# Mutating an antibody Fv against Csx16

The target is the CRISPR-associated protein Csx16, from Betaproteobacteria.

Target sequence: MKTYLITRHPGAVAWFQQQGIQIDQHLPHLNAAQIAPQDKVYGSLPIHLAAQICAIGAEYWHLSLDMPPQLRGQELSATQLNTINARLERFVVTSP

Starting Fv, with VH and VL each numbered sequentially: VH: EVQLQQSGPELEKPGASVKISCKASGYDFTDYNMNWVKQSNGKSLEWIGNIYPLFALPSYNQKFKGRATLTVDKSSSTAYMQLKSLTSEDSAVYYCARSKVFRLNLEYWGQGTTLTVSS VL: DIQMTQSPASLSASVGETVTITCRASKNVKNRLAWYQQKQGKSPQLLVYNADKLAEGVPSRFSGSGSGTQFSLKINSLQPEDFGSYYCQHYLNLPLTFGGGTKLEIK

Predicted structure:
Amino acid sequence: MKTYLITRHPGAVAWFQQQGIQIDQHLPHLNAAQIAPQDKVYGSLPIHLAAQICAIGAEYWHLSLDMPPQLRGQELSATQLNTINARLERFVVTSP
Amino acid sequence: EVQLQQSGPELEKPGASVKISCKASGYDFTDYNMNWVKQSNGKSLEWIGNIYPLFALPSYNQKFKGRATLTVDKSSSTAYMQLKSLTSEDSAVYYCARSKVFRLNLEYWGQGTTLTVSS
Amino acid sequence: DIQMTQSPASLSASVGETVTITCRASKNVKNRLAWYQQKQGKSPQLLVYNADKLAEGVPSRFSGSGSGTQFSLKINSLQPEDFGSYYCQHYLNLPLTFGGGTKLEIK
Repeated sequence: MKTYLITRHPGAVAWFQQQGIQIDQHLPHLNAAQIAPQDKVYGSLPIHLAAQICAIGAEYWHLSLDMPPQLRGQELSATQLNTINARLERFVVTSP
Repeated sequence: EVQLQQSGPELEKPGASVKISCKASGYDFTDYNMNWVKQSNGKSLEWIGNIYPLFALPSYNQKFKGRATLTVDKSSSTAYMQLKSLTSEDSAVYYCARSKVFRLNLEYWGQGTTLTVSS
Repeated sequence: DIQMTQSPASLSASVGETVTITCRASKNVKNRLAWYQQKQGKSPQLLVYNADKLAEGVPSRFSGSGSGTQFSLKINSLQPEDFGSYYCQHYLNLPLTFGGGTKLEIK
């Protein structure tokens, strides 16, 4: 079992560092060929990539944010992410 | 084989700046944090900060914020620490040290760079 | 910032003895604790990470234990090459902080 963080956002990387969560590898982009069954994937993936992760048999853990409109489109620091309730939620995503 | 090769000893006057380099080999430079540690009087260890080379993303100990600057050159796999407004209290041995991005124990250390600040 | 208090500051022991060095954190650091050995004139080297995991190539006479706020490094059957200084360090969060060190001298 390996644990991945998939993100291009420096603030997210900093946020995860503060949480003390075990991450084996950070990747800026999903490479599904690297993901094995029972791996963990953290990130803010588009729904179809989250479905792909789940179809492989890996866990998908979403970095969920309560994003107010005035902050949309901004690169947020780890401190700012905490102010908008950054949290990890597991989802199982499937395609019909 | 992981190796961290630091630049040589520095002698500076108070008020000057210094830039110390740390060249990494034997691993993918962008996959790991580079940390900087000060050792004073051959005893006390203090973490200065680290940098994640993929994003050139630094984090600093508040004690050194504003005086220390951490940078990287990805093409040469080299990390740099610049320290400005030097005083005699900055006389110490400075180490670079590699850690994982999310497990921050210091796995591999450079050989150290001695900085002497005297008038 | 999390303060790391290390004891003793110095220790003398004979070859073959068992010694224990302790480290206390001012806040719960879970298992995010490392131990380093620094021989005279050399860089520190990682001995233990995650409180009780031996780094690659570290002899099994070294062992770490503890969690939360209280941690120990034990050296069984002390060898002449174990002379030097030992440091604990937490890495729960930033900044990383070190204990004050323990100088181990062989009688």

Every structure here, and every verdict on whether a mutation helps, hurts or leaves binding alone, is computed rather than measured.

## VH phenylalanine 102 to tryptophan

The first mutant changes VH phenylalanine 102 to tryptophan, and predicted affinity falls far below that of the starting design, our baseline. Phe102 sits in CDR-H3 and nestles against the target's Leu5, Val13, Phe16, Gln17 and Ile23, a largely hydrophobic patch. With tryptophan, the complex cannot be modelled reliably. Both side chains are aromatic, so the likely trouble is that the larger indole does not fit.

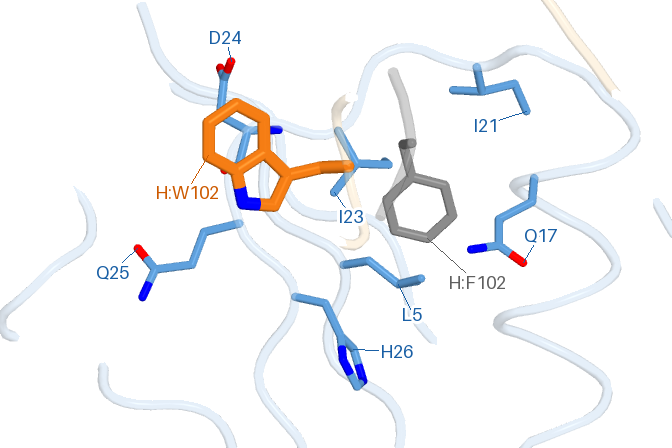
VH phenylalanine 102 (gray) to tryptophan (orange), with target residues in blue, including Leu5, Gln17, Ile23 and His26. The close-ups each come from a single predicted structure, whose polar contacts are dashed; some don't hold up in repeat predictions, and the text doesn't count them.

## VH leucine 54 to histidine and phenylalanine 102 to glutamine

Combining VH leucine 54 to histidine with VH phenylalanine 102 to glutamine gives a mutant that scores far below the baseline. Leu54, in CDR-H2, only grazes the target's His26 and Pro28, and neither new side chain can be placed with confidence. Putting a polar amide on the hydrophobic patch is a plausible cause, though the two mutations cannot be judged separately.

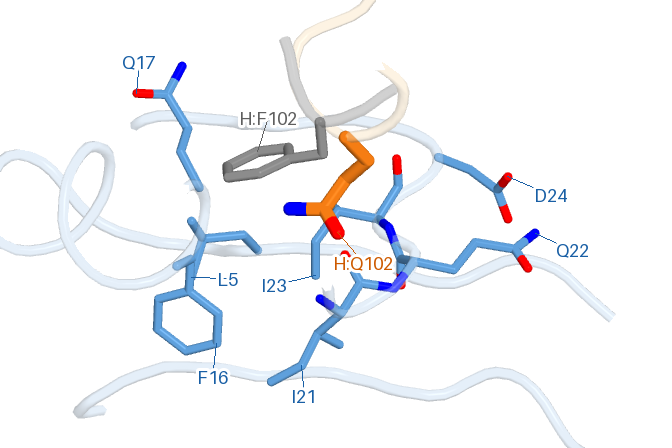
VH phenylalanine 102 to glutamine, overlaid on the baseline pose near target Leu5, Phe16, Gln17 and Ile23.

## VH asparagine 33 to alanine

Mutating VH asparagine 33 to alanine leaves predicted affinity about the same. This CDR-H1 asparagine brushes the target's Gln17, while alanine makes no lasting contact. The amide apparently adds little here, and the baseline keeps Asn33.

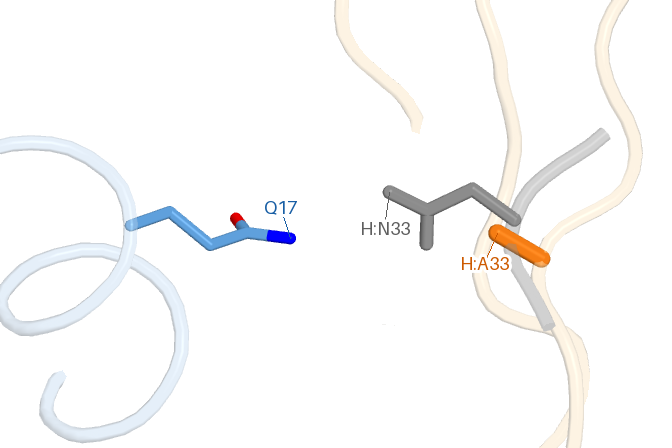
VH asparagine 33 to alanine, beside target Gln17.

## VH phenylalanine 55 to tyrosine and VL arginine 32 to lysine

With VH phenylalanine 55 to tyrosine and VL arginine 32 to lysine, predicted affinity falls. VH Phe55, in CDR-H2, rests against the target's Arg8, Pro10, Val13 and His26, while VL Arg32, in CDR-L1, just reaches target Gly20, Ile21 and Gln22. The mutant's binding geometry is uncertain. The added hydroxyl may be hard to accommodate, or lysine may miss arginine's reach, and neither mutation is kept.

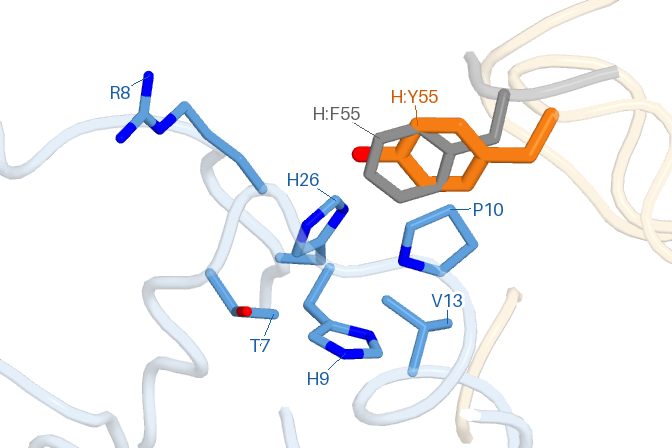
VH phenylalanine 55 to tyrosine, among target residues including Arg8, Pro10, Val13 and His26.

## VH tyrosine 52 to lysine and leucine 57 to phenylalanine

Two CDR-H2 mutations, VH tyrosine 52 to lysine and leucine 57 to phenylalanine, send predicted affinity sharply down. In the baseline, Tyr52 lies against the target's Val13 and His26 and hydrogen bonds to that histidine, while Leu57 meets target Pro10. No dependable pose emerges for the mutant. A flexible, charged lysine seems a poor substitute for the ring, although extra bulk at 57 could also be responsible.

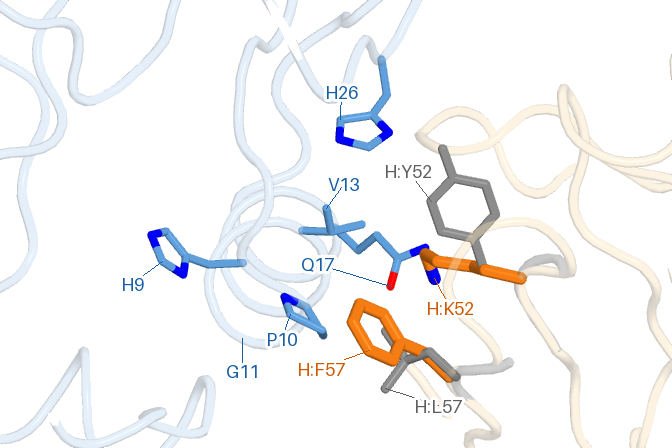
VH tyrosine 52 to lysine and leucine 57 to phenylalanine, overlaid on the baseline pose near target Pro10, Val13, Gln17 and His26.

## VH tyrosine 52 to histidine

The single mutation of VH tyrosine 52 to histidine scores far below the baseline. Tyrosine's packing on target Val13 and His26 gives way to an uncertain arrangement. Histidine retains a ring, but it is smaller and more polar, and probably cannot supply both the packing and the hydrogen bond to His26. This time the loss can be traced to position 52 alone.

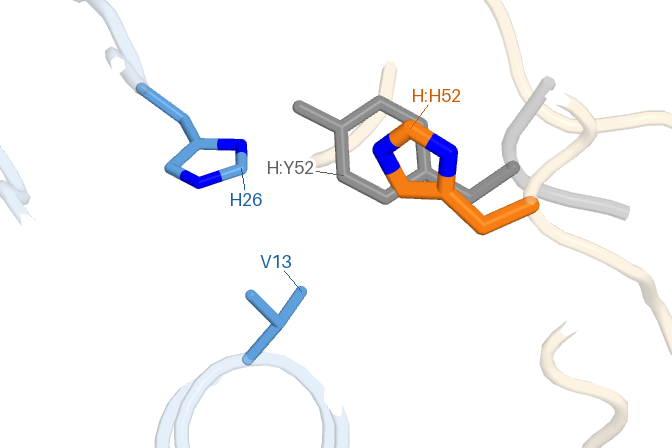
VH tyrosine 52 to histidine, with target Val13 and His26.

## VH phenylalanine 102 to tyrosine

Changing VH phenylalanine 102 to tyrosine makes predicted affinity fall steeply. Only a hydroxyl is added, yet the ring no longer has a well-defined seat among the target's Leu5, Val13, Phe16 and Ile23. Burying a hydroxyl takes room and strips it of water, and this patch may tolerate neither cost.

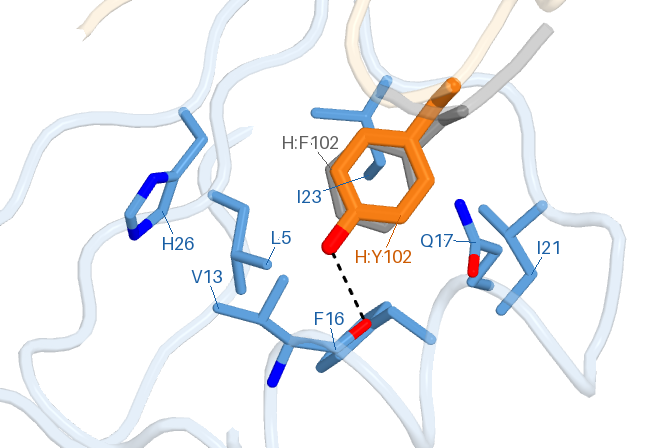
VH phenylalanine 102 to tyrosine, with target residues including Leu5, Val13, Phe16 and Ile23.

## VH leucine 54 to tyrosine and arginine 103 to lysine

The mutant pairing VH leucine 54 to tyrosine with VH arginine 103 to lysine scores above the baseline. Where leucine skimmed the target's His26 and Pro28, tyrosine packs against them, and a flat aromatic face is generally a good partner for histidine and proline rings. Position 103, in CDR-H3, has no persistent target contact before or after. The contacts point to Tyr54, but it is not tested alone. Both mutations enter the baseline.

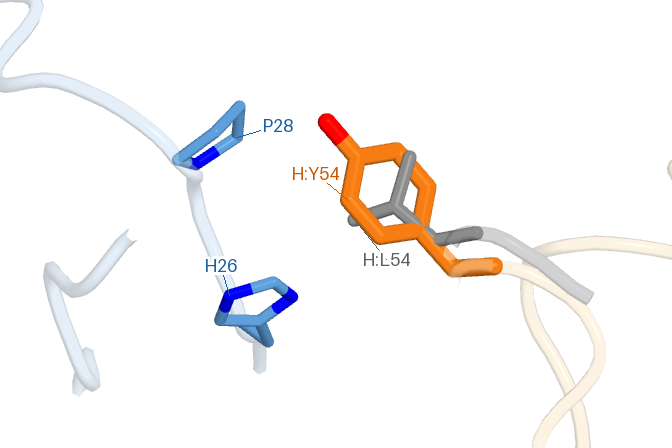
VH leucine 54 to tyrosine, next to target His26 and Pro28.

## VL leucine 94 to phenylalanine

On mutating VL leucine 94 to phenylalanine, predicted affinity rises. The CDR-L3 leucine hardly reaches the target's Gln17, whereas phenylalanine lies against both Gln17 and Gln18, presumably because its longer, broader side chain spans the gap to this helix.

Other contacts appear too: VH Phe102 meets target His26, VL Asn93 meets target Gln18, and VL Arg32 hydrogen bonds to the backbone of target Gly20. Phe94 is carried forward.

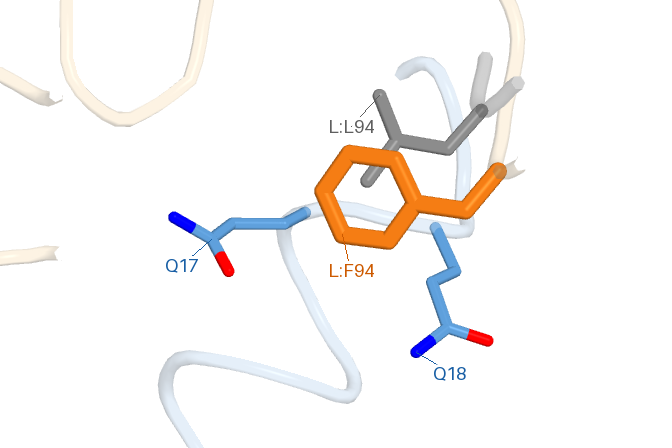
VL leucine 94 to phenylalanine, alongside target Gln17 and Gln18.

## VH proline 58 to valine

VH proline 58 to valine, in CDR-H2, scores above the baseline and is kept. Neither residue contacts the target consistently, so direct packing does not explain the gain. Elsewhere, VL Asn50 in CDR-L2 gains a hydrogen bond to target Gln22, and VL Phe94 loses its contact with target Gln18. Proline constrains the backbone, so replacing it may let the loop and the whole Fv settle a little differently.

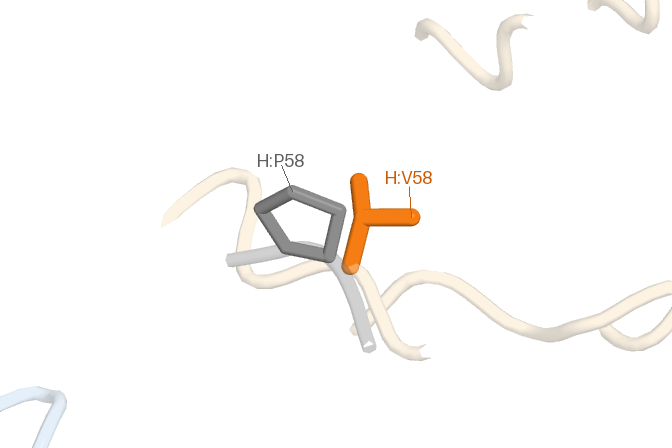
VH proline 58 to valine, with no target residue close enough to draw.

## VH phenylalanine 102 to proline

With VH phenylalanine 102 to proline, predicted affinity falls a long way. The baseline ring now touches target His26 as well as its original patch, while the proline mutant has no trustworthy pose. Proline offers much less reach and may also distort CDR-H3. Being nonpolar is evidently not enough here.

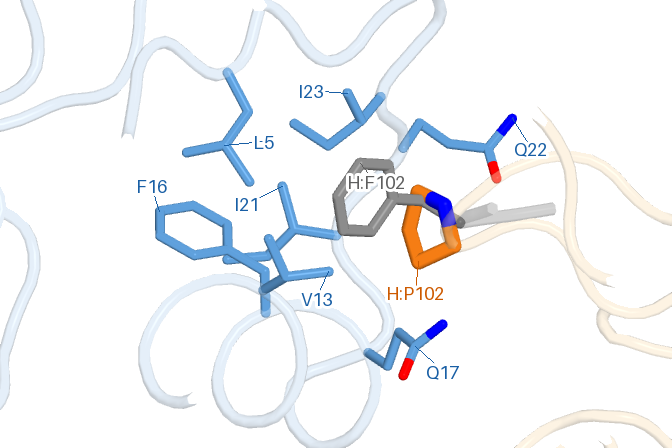
VH phenylalanine 102 to proline, near target residues including Leu5, Val13, Phe16 and Ile23.

## VH phenylalanine 55 to serine

Mutating VH phenylalanine 55 to serine puts the design far below the baseline. Phe55 by now covers the target loop at Arg8, His9 and Pro10, along with Val13 and His26. With serine, the model cannot settle on a binding mode. A small polar group probably leaves too much of that surface uncovered.

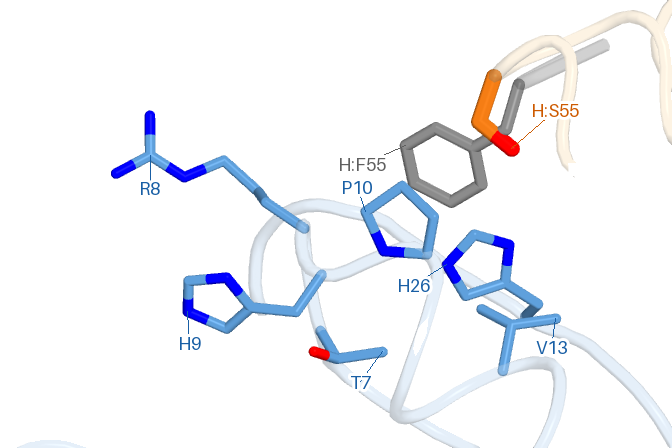
VH phenylalanine 55 to serine, with the target's Thr7 through Pro10, Val13 and His26.

## VL phenylalanine 94 to leucine

Reverting VL phenylalanine 94 to leucine makes predicted affinity fall. Leucine does not maintain the contact with target Gln17, and target Gln22 loses both its packing with VL Arg32 and its hydrogen bond to VL Asn50. This agrees with the forward mutation and suggests that the ring helps position other VL loops. Phe94 stays.

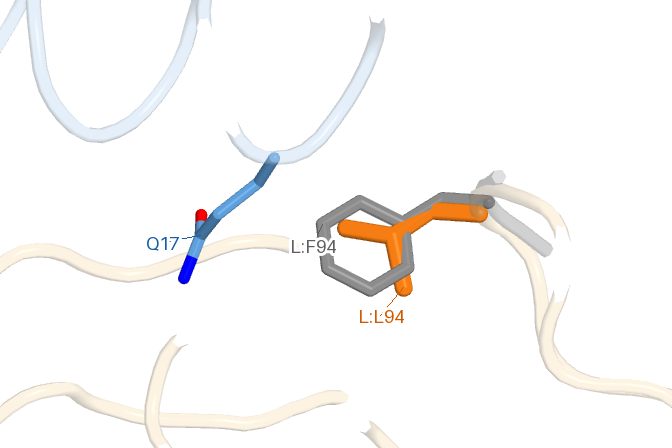
VL phenylalanine 94 to leucine, beside target Gln17.

## VH leucine 57 to valine

Shortening VH leucine 57 to valine yields a mutant that scores far below the baseline. Leu57, which began on target Pro10, sits against Val13 and Ala14 of the target helix in the current baseline. Valine touches Pro10 instead.

VH Phe55 also loses target His9, and VL Arg32 and Asn50 lose their contacts with target Gln22. A new hydrogen bond from VH Asn33 to target Gln17 and renewed packing of VL Phe94 on target Gln18 do not compensate. Leucine's extra length may help set how the Fv sits on the helix.

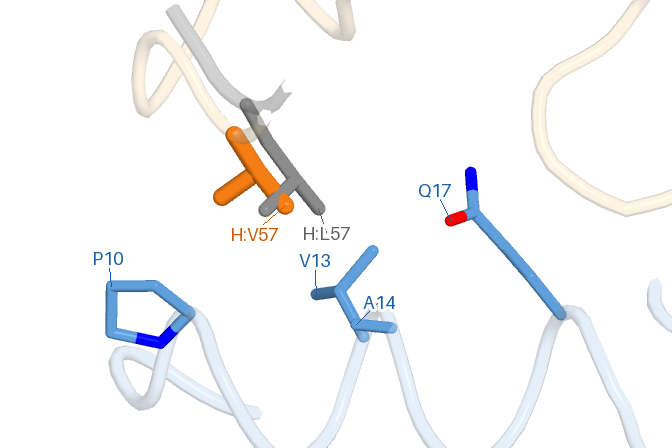
VH leucine 57 to valine, with target Pro10, Val13, Ala14 and Gln17.

## VL tyrosine 91 to aspartate

VL tyrosine 91 to aspartate scores about level with the baseline. The CDR-L3 tyrosine makes only glancing contact with target Gln22, and aspartate has no steady partner on the target. A salt bridge appears between VH Lys103 and target Asp24 without a clear net benefit, perhaps because both charges are already well served by water. The baseline retains Tyr91.

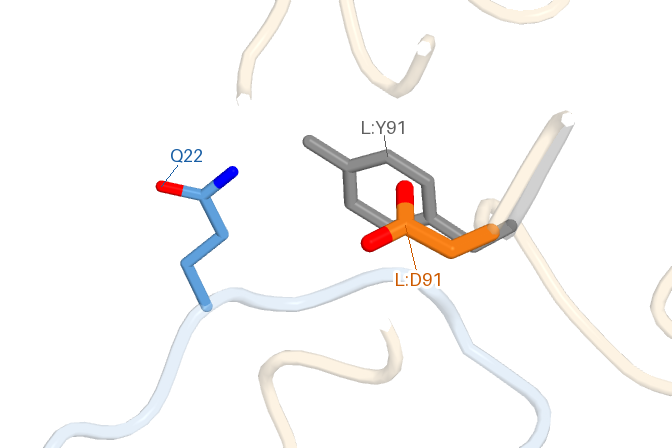
VL tyrosine 91 to aspartate, near target Gln22.

## VH phenylalanine 102 to glutamate

Changing VH phenylalanine 102 to glutamate brings a large fall in predicted affinity. The ring's contacts around target Leu5, Val13, Phe16 and Ile23 are replaced by an ill-defined pose. A carboxylate is costly to bury among nonpolar side chains, which makes it a likely mismatch for this patch.

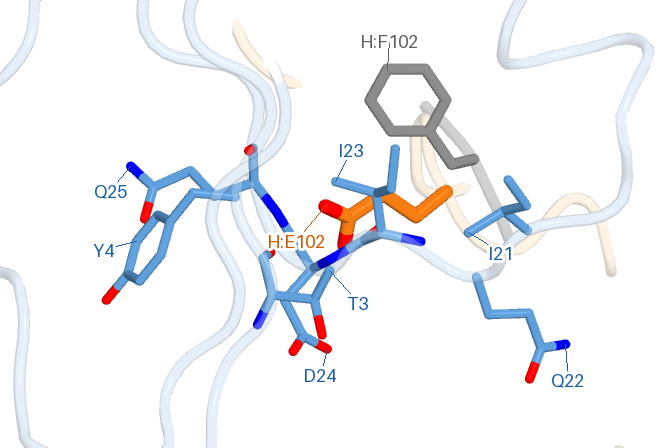
VH phenylalanine 102 to glutamate, overlaid on the baseline pose with target Thr3, Tyr4 and Ile21 through Gln25.

## The final design

The best design carries VH leucine 54 to tyrosine, proline 58 to valine and arginine 103 to lysine, plus VL leucine 94 to phenylalanine. Its predicted affinity is far above that of the start, and its interface is modelled with confidence.

Final sequences: VH: EVQLQQSGPELEKPGASVKISCKASGYDFTDYNMNWVKQSNGKSLEWIGNIYPYFALVSYNQKFKGRATLTVDKSSSTAYMQLKSLTSEDSAVYYCARSKVFKLNLEYWGQGTTLTVSS VL: DIQMTQSPASLSASVGETVTITCRASKNVKNRLAWYQQKQGKSPQLLVYNADKLAEGVPSRFSGSGSGTQFSLKINSLQPEDFGSYYCQHYLNFPLTFGGGTKLEIK

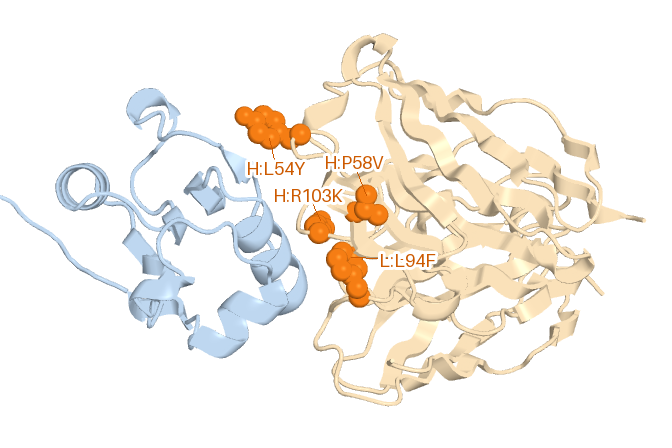
The whole final complex, with the target in pale blue, the Fv in pale orange and side chains that differ from the start as orange spheres.

## What Csx16 wants from a binder

The predictions favor an aromatic core supplied by VH. Position 102 calls for phenylalanine against the target's Leu5, Val13, Phe16 and Ile23, with the backbone of neighboring VH Val101 hydrogen bonding to target Gln17. In CDR-H2, they favor Tyr52 to pack against and hydrogen bond with target His26, Phe55 to cover the target's Arg8 to Pro10 loop, and Leu57 to reach target Val13 and Ala14.

Around that core, the models prefer rings where leucines made only light contact: VL Phe94 on target Gln17, and VH Tyr54, tested only alongside VH Lys103, on target His26 and Pro28. They also prefer valine to proline at VH 58, seemingly for indirect reasons. VL Arg32 and Asn50 provide a polar rim, hydrogen bonding to the target's Gly20 backbone and Gln22 respectively, while VH 33 and VL 91 tolerate the replacements tried.

The predictions argue against a larger, polar, charged or proline residue at VH 102, and against smaller side chains at VH 52, 55 and 57. In this core, even one added hydroxyl or one missing carbon can carry a large predicted cost.